Engineer: The binder covers a surface of short helices, strands and loops on a DUF427 domain-containing protein from an uncultured Shewanella species. It is a nanobody, and numbering runs sequentially along each chain, without an antibody scheme.

Target: MSELTQHYADIKPSSQHVQFMLDGVIVANSHQALILKEVSPKGEFPPVWYIPVGDIIGTYLDKTNLHTFCPIKGEASYYSMNVNGTVYDNIVWYYSDPLPPVAAIKGYVSFDLSRVSHSIIS

Starting binder: QVQLQESGGGLVQAGGSLRLSCAVSGITVSDAFMYWYRQAPGKQRELVAIIFIDGDTIYADSAKGRFTISRDNTKNTVYLQMDNLKPEDTAVYYCNAGLSGNRYWGQGTQVTVSS

A model of the two together, with the target as the first chain:
Amino acid sequence: MSELTQHYADIKPSSQHVQFMLDGVIVANSHQALILKEVSPKGEFPPVWYIPVGDIIGTYLDKTNLHTFCPIKGEASYYSMNVNGTVYDNIVWYYSDPLPPVAAIKGYVSFDLSRVSHSIIS
Amino acid sequence: QVQLQESGGGLVQAGGSLRLSCAVSGITVSDAFMYWYRQAPGKQRELVAIIFIDGDTIYADSAKGRFTISRDNTKNTVYLQMDNLKPEDTAVYYCNAGLSGNRYWGQGTQVTVSS
């Protein structure tokens, strides 16, 4: 019998007030975040924040044609952001029809945290 | 002053259809993420549908294939077309707007589906 595949995600709600910034500008603000921790056979991924899509400042968003696939999350769609005249390509993603292991992130978005900073506001 | 006013609820037999409206003032619906939620007695409020600023839509599994969210930007109004209604769709339906990190709620409209 082969070893069980250990590719899964754990999702926990956060009541913390989280704020996301890009180029010194607040781009999102939420009290209703989810924290997703993904584990694969090759190790754990850094935790990822998901916030309701309605908590993004939508005037910065431009839809893109990029789609990617995750075997436990499904197909992701992307937005770029235009902030202060600078375009940050494919910096926001979401799963419109997330797979059952991560069904809770339906209607939520996440950010490329290598480019977007965040702060806990208490 | 932002206001969201739902209408179009009522009593309908199973298999029937209803169209809910959410008339919005104080904000422009095309600038916002617009939602329909519902809440049955004794249950938690649940997502039904979202229409994104760019017009893309997301539906709860219970709504897919039967419900359609749409908007009319000239009337500043969001709709939920509900077809093939089932008794389990009985709930108060709420319109919600997400704009610039703020959330705005309507007062809800009752939908009752009889068998």

How do they meet?

Analyst: Structures and binding outcomes here are all computed, not measured. The binder's Phe33, Tyr35, Ile50 and Phe52 gather around the target's helical Val53 and Gly54. Charged binder residues pair with the target's Asp55, Lys63, Asp97 and Lys106. Each trial modifies the incumbent, the best design so far.

Engineer: What does I58D do in CDR2?

Analyst: The model makes it far less likely to bind. The binder's Ile58 rests against the target's Ser96 and Lys106, while the aspartate variant has no reliable pose. Even beside a lysine, nonpolar packing seems more useful than a negative charge.

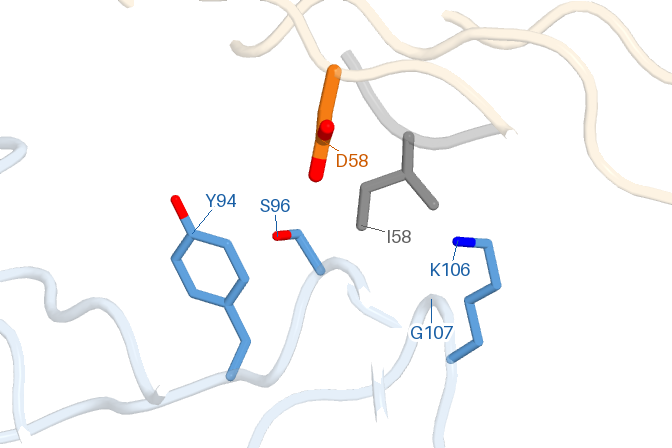
I58D near the target's Ser96 and Lys106, with the old side chain gray, the new one orange and target residues blue. Each close-up shows one of several predicted models, with close polar atoms joined by dashes; only those that persist from model to model count as bonds in the text.

Engineer: And I53L/S100N, in CDR2 and CDR3?

Analyst: That pair is more likely to bind, by the model, and becomes the incumbent. Leucine keeps isoleucine's contact with the target's Gly58, which the binder's Phe33 now reaches too. Asn100, like the serine before it, only grazes the target's Ile57. Neither substitution can be credited alone.

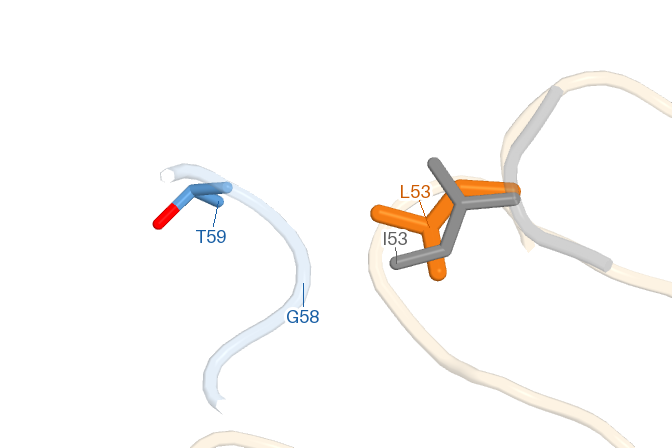
I53L with the target's Gly58 and Thr59.

Engineer: What about G101V in CDR3?

Analyst: The predicted chance of binding is about the same, so the incumbent stays. Glycine skims the target's Asp55 and Ile57, whereas valine lies against Ala28, Asn29 and Ile57. The extra contact brings no clear benefit in this trial.

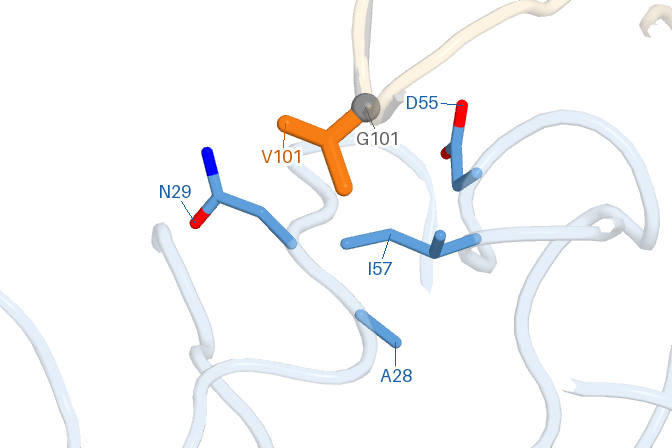
G101V with the target's Ala28, Asn29, Asp55 and Ile57.

Engineer: How does L99F fare in the same loop?

Analyst: Binding becomes more likely in the model, and Phe99 is carried forward. Both leucine and phenylalanine merely brush the target's Gly54, so contacts don't explain the gain. The ring might support the binder's own loop.

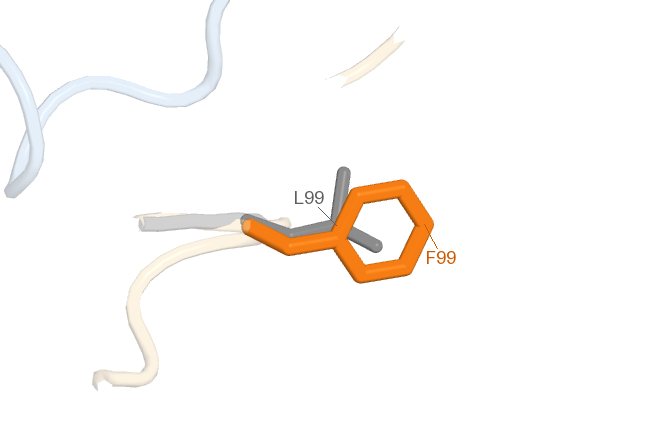
L99F, with no target residue close enough to be drawn.

Engineer: What happens with L53W/D56L in CDR2?

Analyst: The design is much less likely to bind, by the model, and is dropped. In the incumbent, Leu53 touches the target's Gly58 and Thr59, and Asp56 forms a salt bridge with the target's Lys63. The variant has no dependable placement. Tryptophan's bulk, the missing charge or both could be responsible.

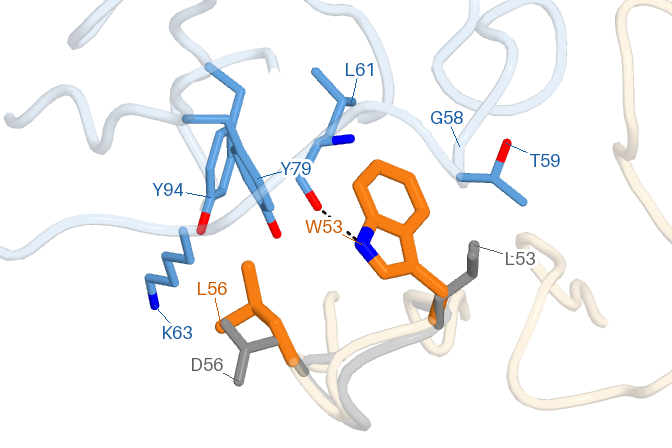
L53W/D56L near the target's Gly58, Thr59, Lys63 and Tyr79.

Engineer: And F52M, also in CDR2?

Analyst: The model rates it less likely to bind, so Phe52 stays. Methionine meets the same target residues, Val53, Tyr79 and Tyr94, but a flexible chain probably fits them less well than a flat ring. Nearby, the binder's Asp54 trades its hydrogen bond to Tyr79 for a salt bridge with Lys63, and Phe33 loses the target's Gly58.

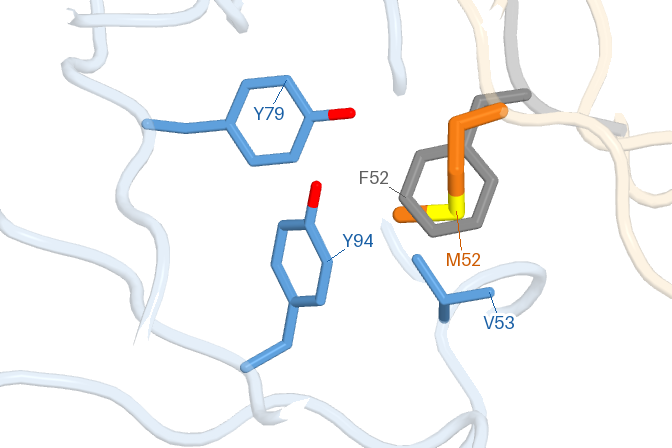
F52M with the target's Val53, Tyr79 and Tyr94.

Engineer: What does G101V do with Phe99 present?

Analyst: Here it is more likely to bind, by the model, and joins the incumbent. Valine again turns glycine's glancing contact into packing on the target's Ala28, Asn29 and Ile57. The binder's Asp31 gains Thr59, Phe33 gains Ile56, and Asp54 switches from Tyr79 to Lys63. Only L99F separates this background from the earlier one, so Phe99 may help the loop benefit from valine.

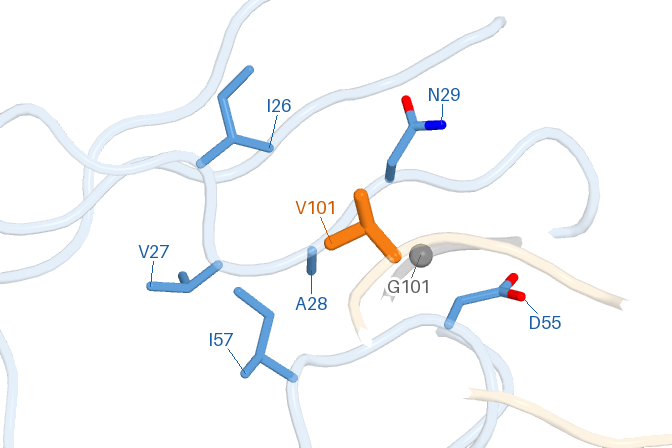
G101V with the target's Ala28, Asn29 and Ile57.

Engineer: How about I50V/L53F in CDR2?

Analyst: Its predicted likelihood of binding falls sharply, and the incumbent stands. The shorter Val50 hardly reaches the target's Val53, which isoleucine covers. Phe53 keeps the target's Gly58 but exchanges Thr59 for Leu61 and Tyr79, while the binder's Phe33 loses Leu61. The new ring may displace its neighbour, though either substitution could be at fault.

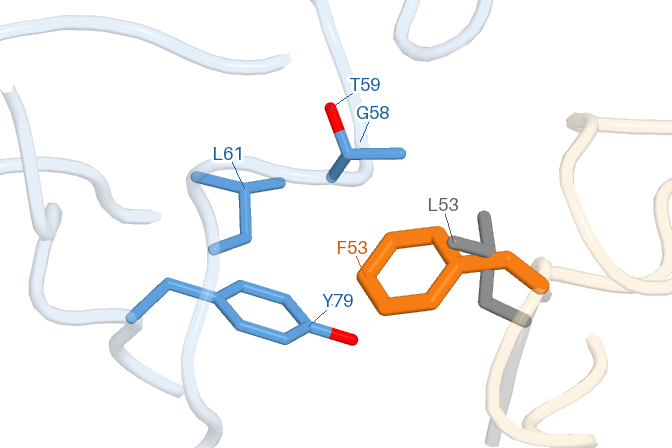
L53F with the target's Gly58, Thr59, Leu61 and Tyr79.

Engineer: And D31Q/I50N, across CDR1 and CDR2?

Analyst: Less likely to bind, by the model, so neither is kept. Gln31 retains aspartate's contact with the target's Thr59, but polar Asn50 largely gives up the packing on Val53. The binder's Arg103 also loses a hydrogen bond to the target's Gly54 backbone. Weaker cover of Val53 is a plausible cause, but this trial doesn't isolate it.

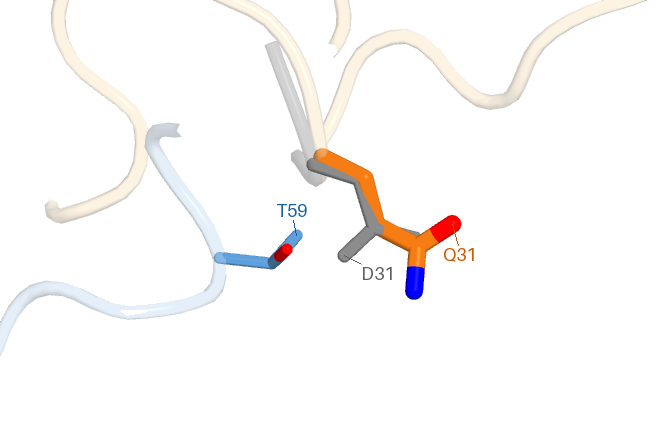
D31Q with the target's Thr59.

Engineer: What comes of G98E in CDR3?

Analyst: The model finds binding far less likely, and Gly98 remains. Glycine sits just within reach of the target's Gly54, while the glutamate variant yields no trustworthy pose. A long acidic side chain may crowd the helix or repel the target's Asp55.

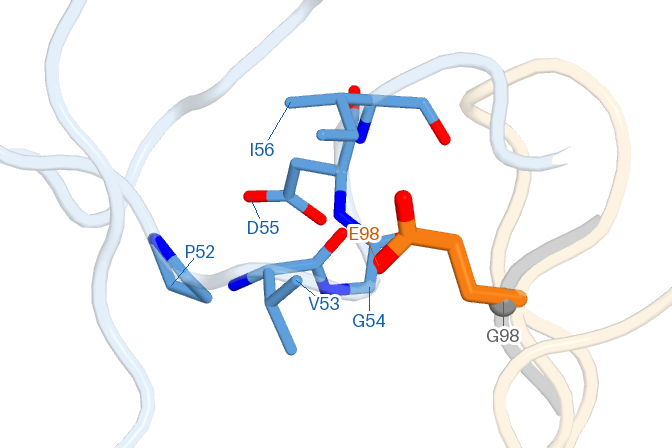
G98E laid onto the earlier design's pose, near the target's Val53, Gly54 and Asp55.

Engineer: What about F52L in CDR2?

Analyst: It is less likely to bind in the model and is set aside. Leucine holds the target's Val53 and Tyr94 but loses phenylalanine's contact with Tyr79. The binder's Asp31 and Leu53 also leave Thr59. Together with the methionine result, this suggests that hydrophobicity alone doesn't replace the ring.

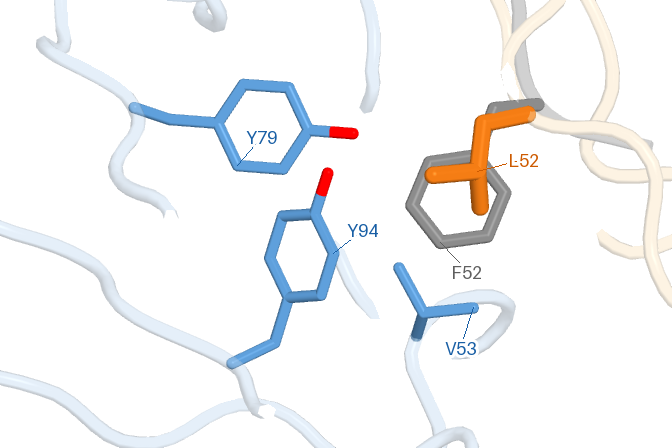
F52L with the target's Val53, Tyr79 and Tyr94.

Engineer: And F99V in CDR3?

Analyst: Predicted binding becomes less likely, so Phe99 stays. Either side chain scarcely meets the target's Gly54, but with valine the binder's Arg103 loses its hydrogen bond there. Phenylalanine outperforms both leucine and valine, possibly by shaping the loop.

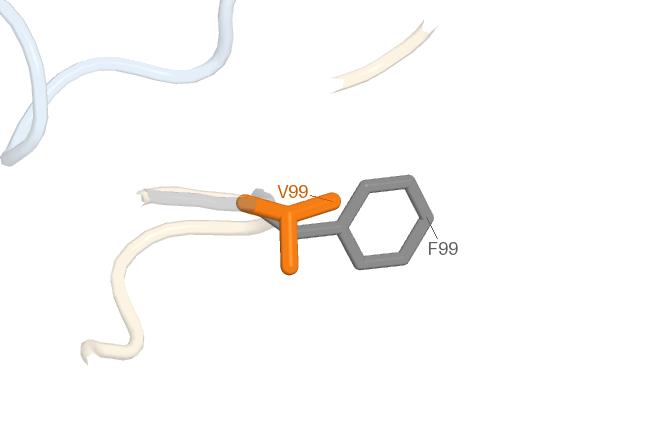
F99V, with no target residue near enough to be drawn.

Engineer: How does R103P turn out, further along CDR3?

Analyst: By the model, it is much less likely to bind, and arginine is retained. Arg103 lies against the target's Gly54, hydrogen-bonds to its backbone and forms a salt bridge with Asp55. Proline makes no lasting contact. It lacks both the charge and the hydrogen-bond donors, and may also distort the loop.

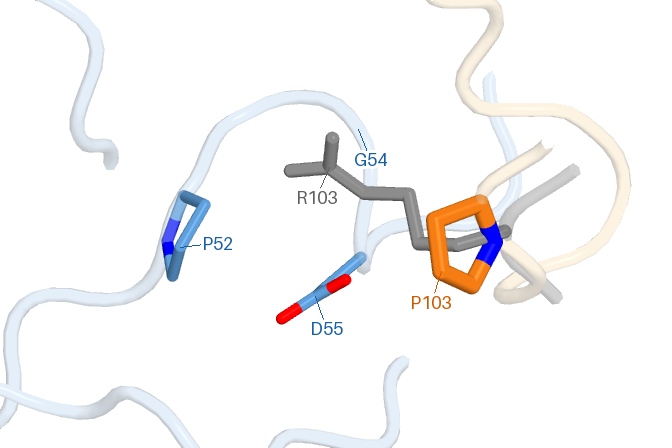
R103P near the target's Pro52, Gly54 and Asp55.

Engineer: What does F33V do in CDR1?

Analyst: The modelled chance of binding drops steeply, leaving the incumbent in place. Phe33 spans the target's Val53, Gly54, Ile56, Gly58 and Leu61, whereas valine reaches only Val53 and Gly54. Glycines leave the target's backbone exposed, and a broad ring seems well suited to covering it.

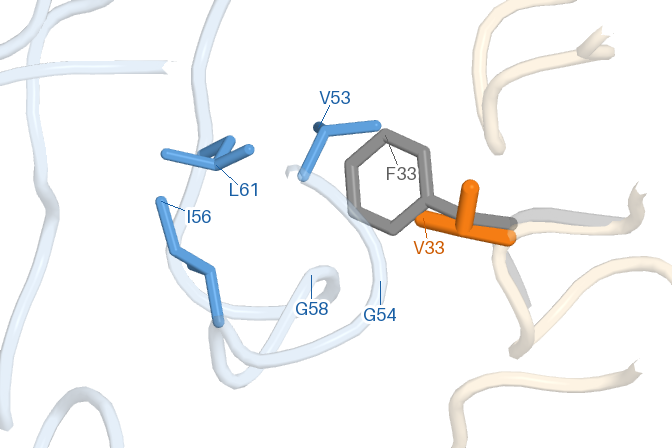
F33V with the target's Val53, Gly54, Ile56, Gly58 and Leu61.

Engineer: And F52M/D54K in CDR2?

Analyst: This pair is far less likely to bind, by the model, and is discarded. Methionine again keeps the ring's neighbours. Lys54 still touches the target's Lys63, but like charges replace aspartate's salt bridge. The loss exceeds that of F52M alone, which suggests the reversal adds harm, although the backgrounds differ.

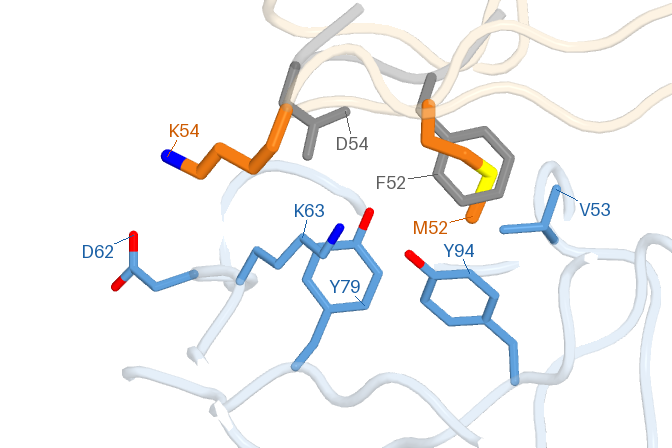
F52M/D54K with the target's Val53, Lys63, Tyr79 and Tyr94.

Engineer: What about D31S in CDR1?

Analyst: The model sees it as about equally likely to bind, so Asp31 stays. Serine only brushes the target's Thr59, where aspartate sits more closely. That contact appears to matter little.

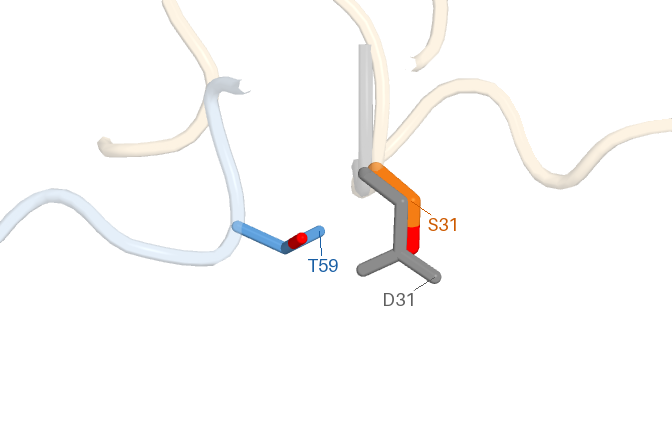
D31S with the target's Thr59.

Engineer: Which design is best overall?

Analyst: The one carrying I53L/L99F/S100N/G101V, which has a confidently predicted interface and is far more likely to bind than the start, by the model.

Final binder: QVQLQESGGGLVQAGGSLRLSCAVSGITVSDAFMYWYRQAPGKQRELVAIIFLDGDTIYADSAKGRFTISRDNTKNTVYLQMDNLKPEDTAVYYCNAGFNVNRYWGQGTQVTVSS

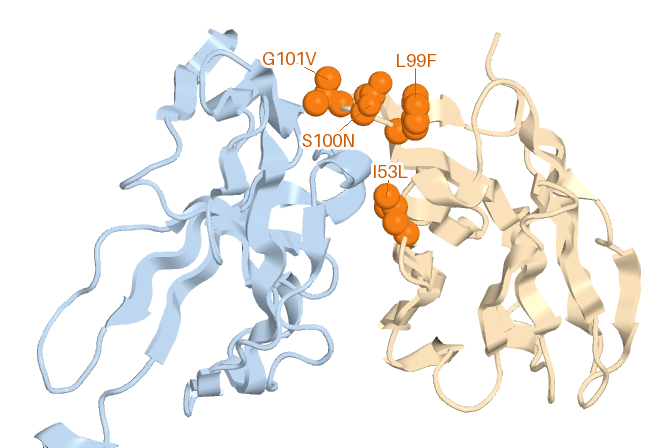
The final complex, with the target pale blue, the binder pale orange and side chains that differ from the start as orange spheres.

Engineer: So what does this target want from a binder?

Analyst: The predictions favor aromatic rings at binder position 33, over the target's Val53 to Leu61 stretch, and at 52, against Val53, Tyr79 and Tyr94. Ile58 suits the target's Ser96 and Lys106, and Arg103 suits Gly54 and Asp55. CDR3 does best with Gly98, Phe99 and Val101, the valine helping only once Phe99 is present. Paired substitutions give weaker support to Ile50, Leu53, and the aspartates at 54 and 56 facing the target's Lys63. Position 31 tolerates serine.

The predictions disfavor replacing the rings at 33, 52 or 99 with aliphatic side chains, acids at 58 or 98, and proline at 103. More tentatively, they argue against aromatics at 53, shorter side chains at 50 and a positive charge at 54.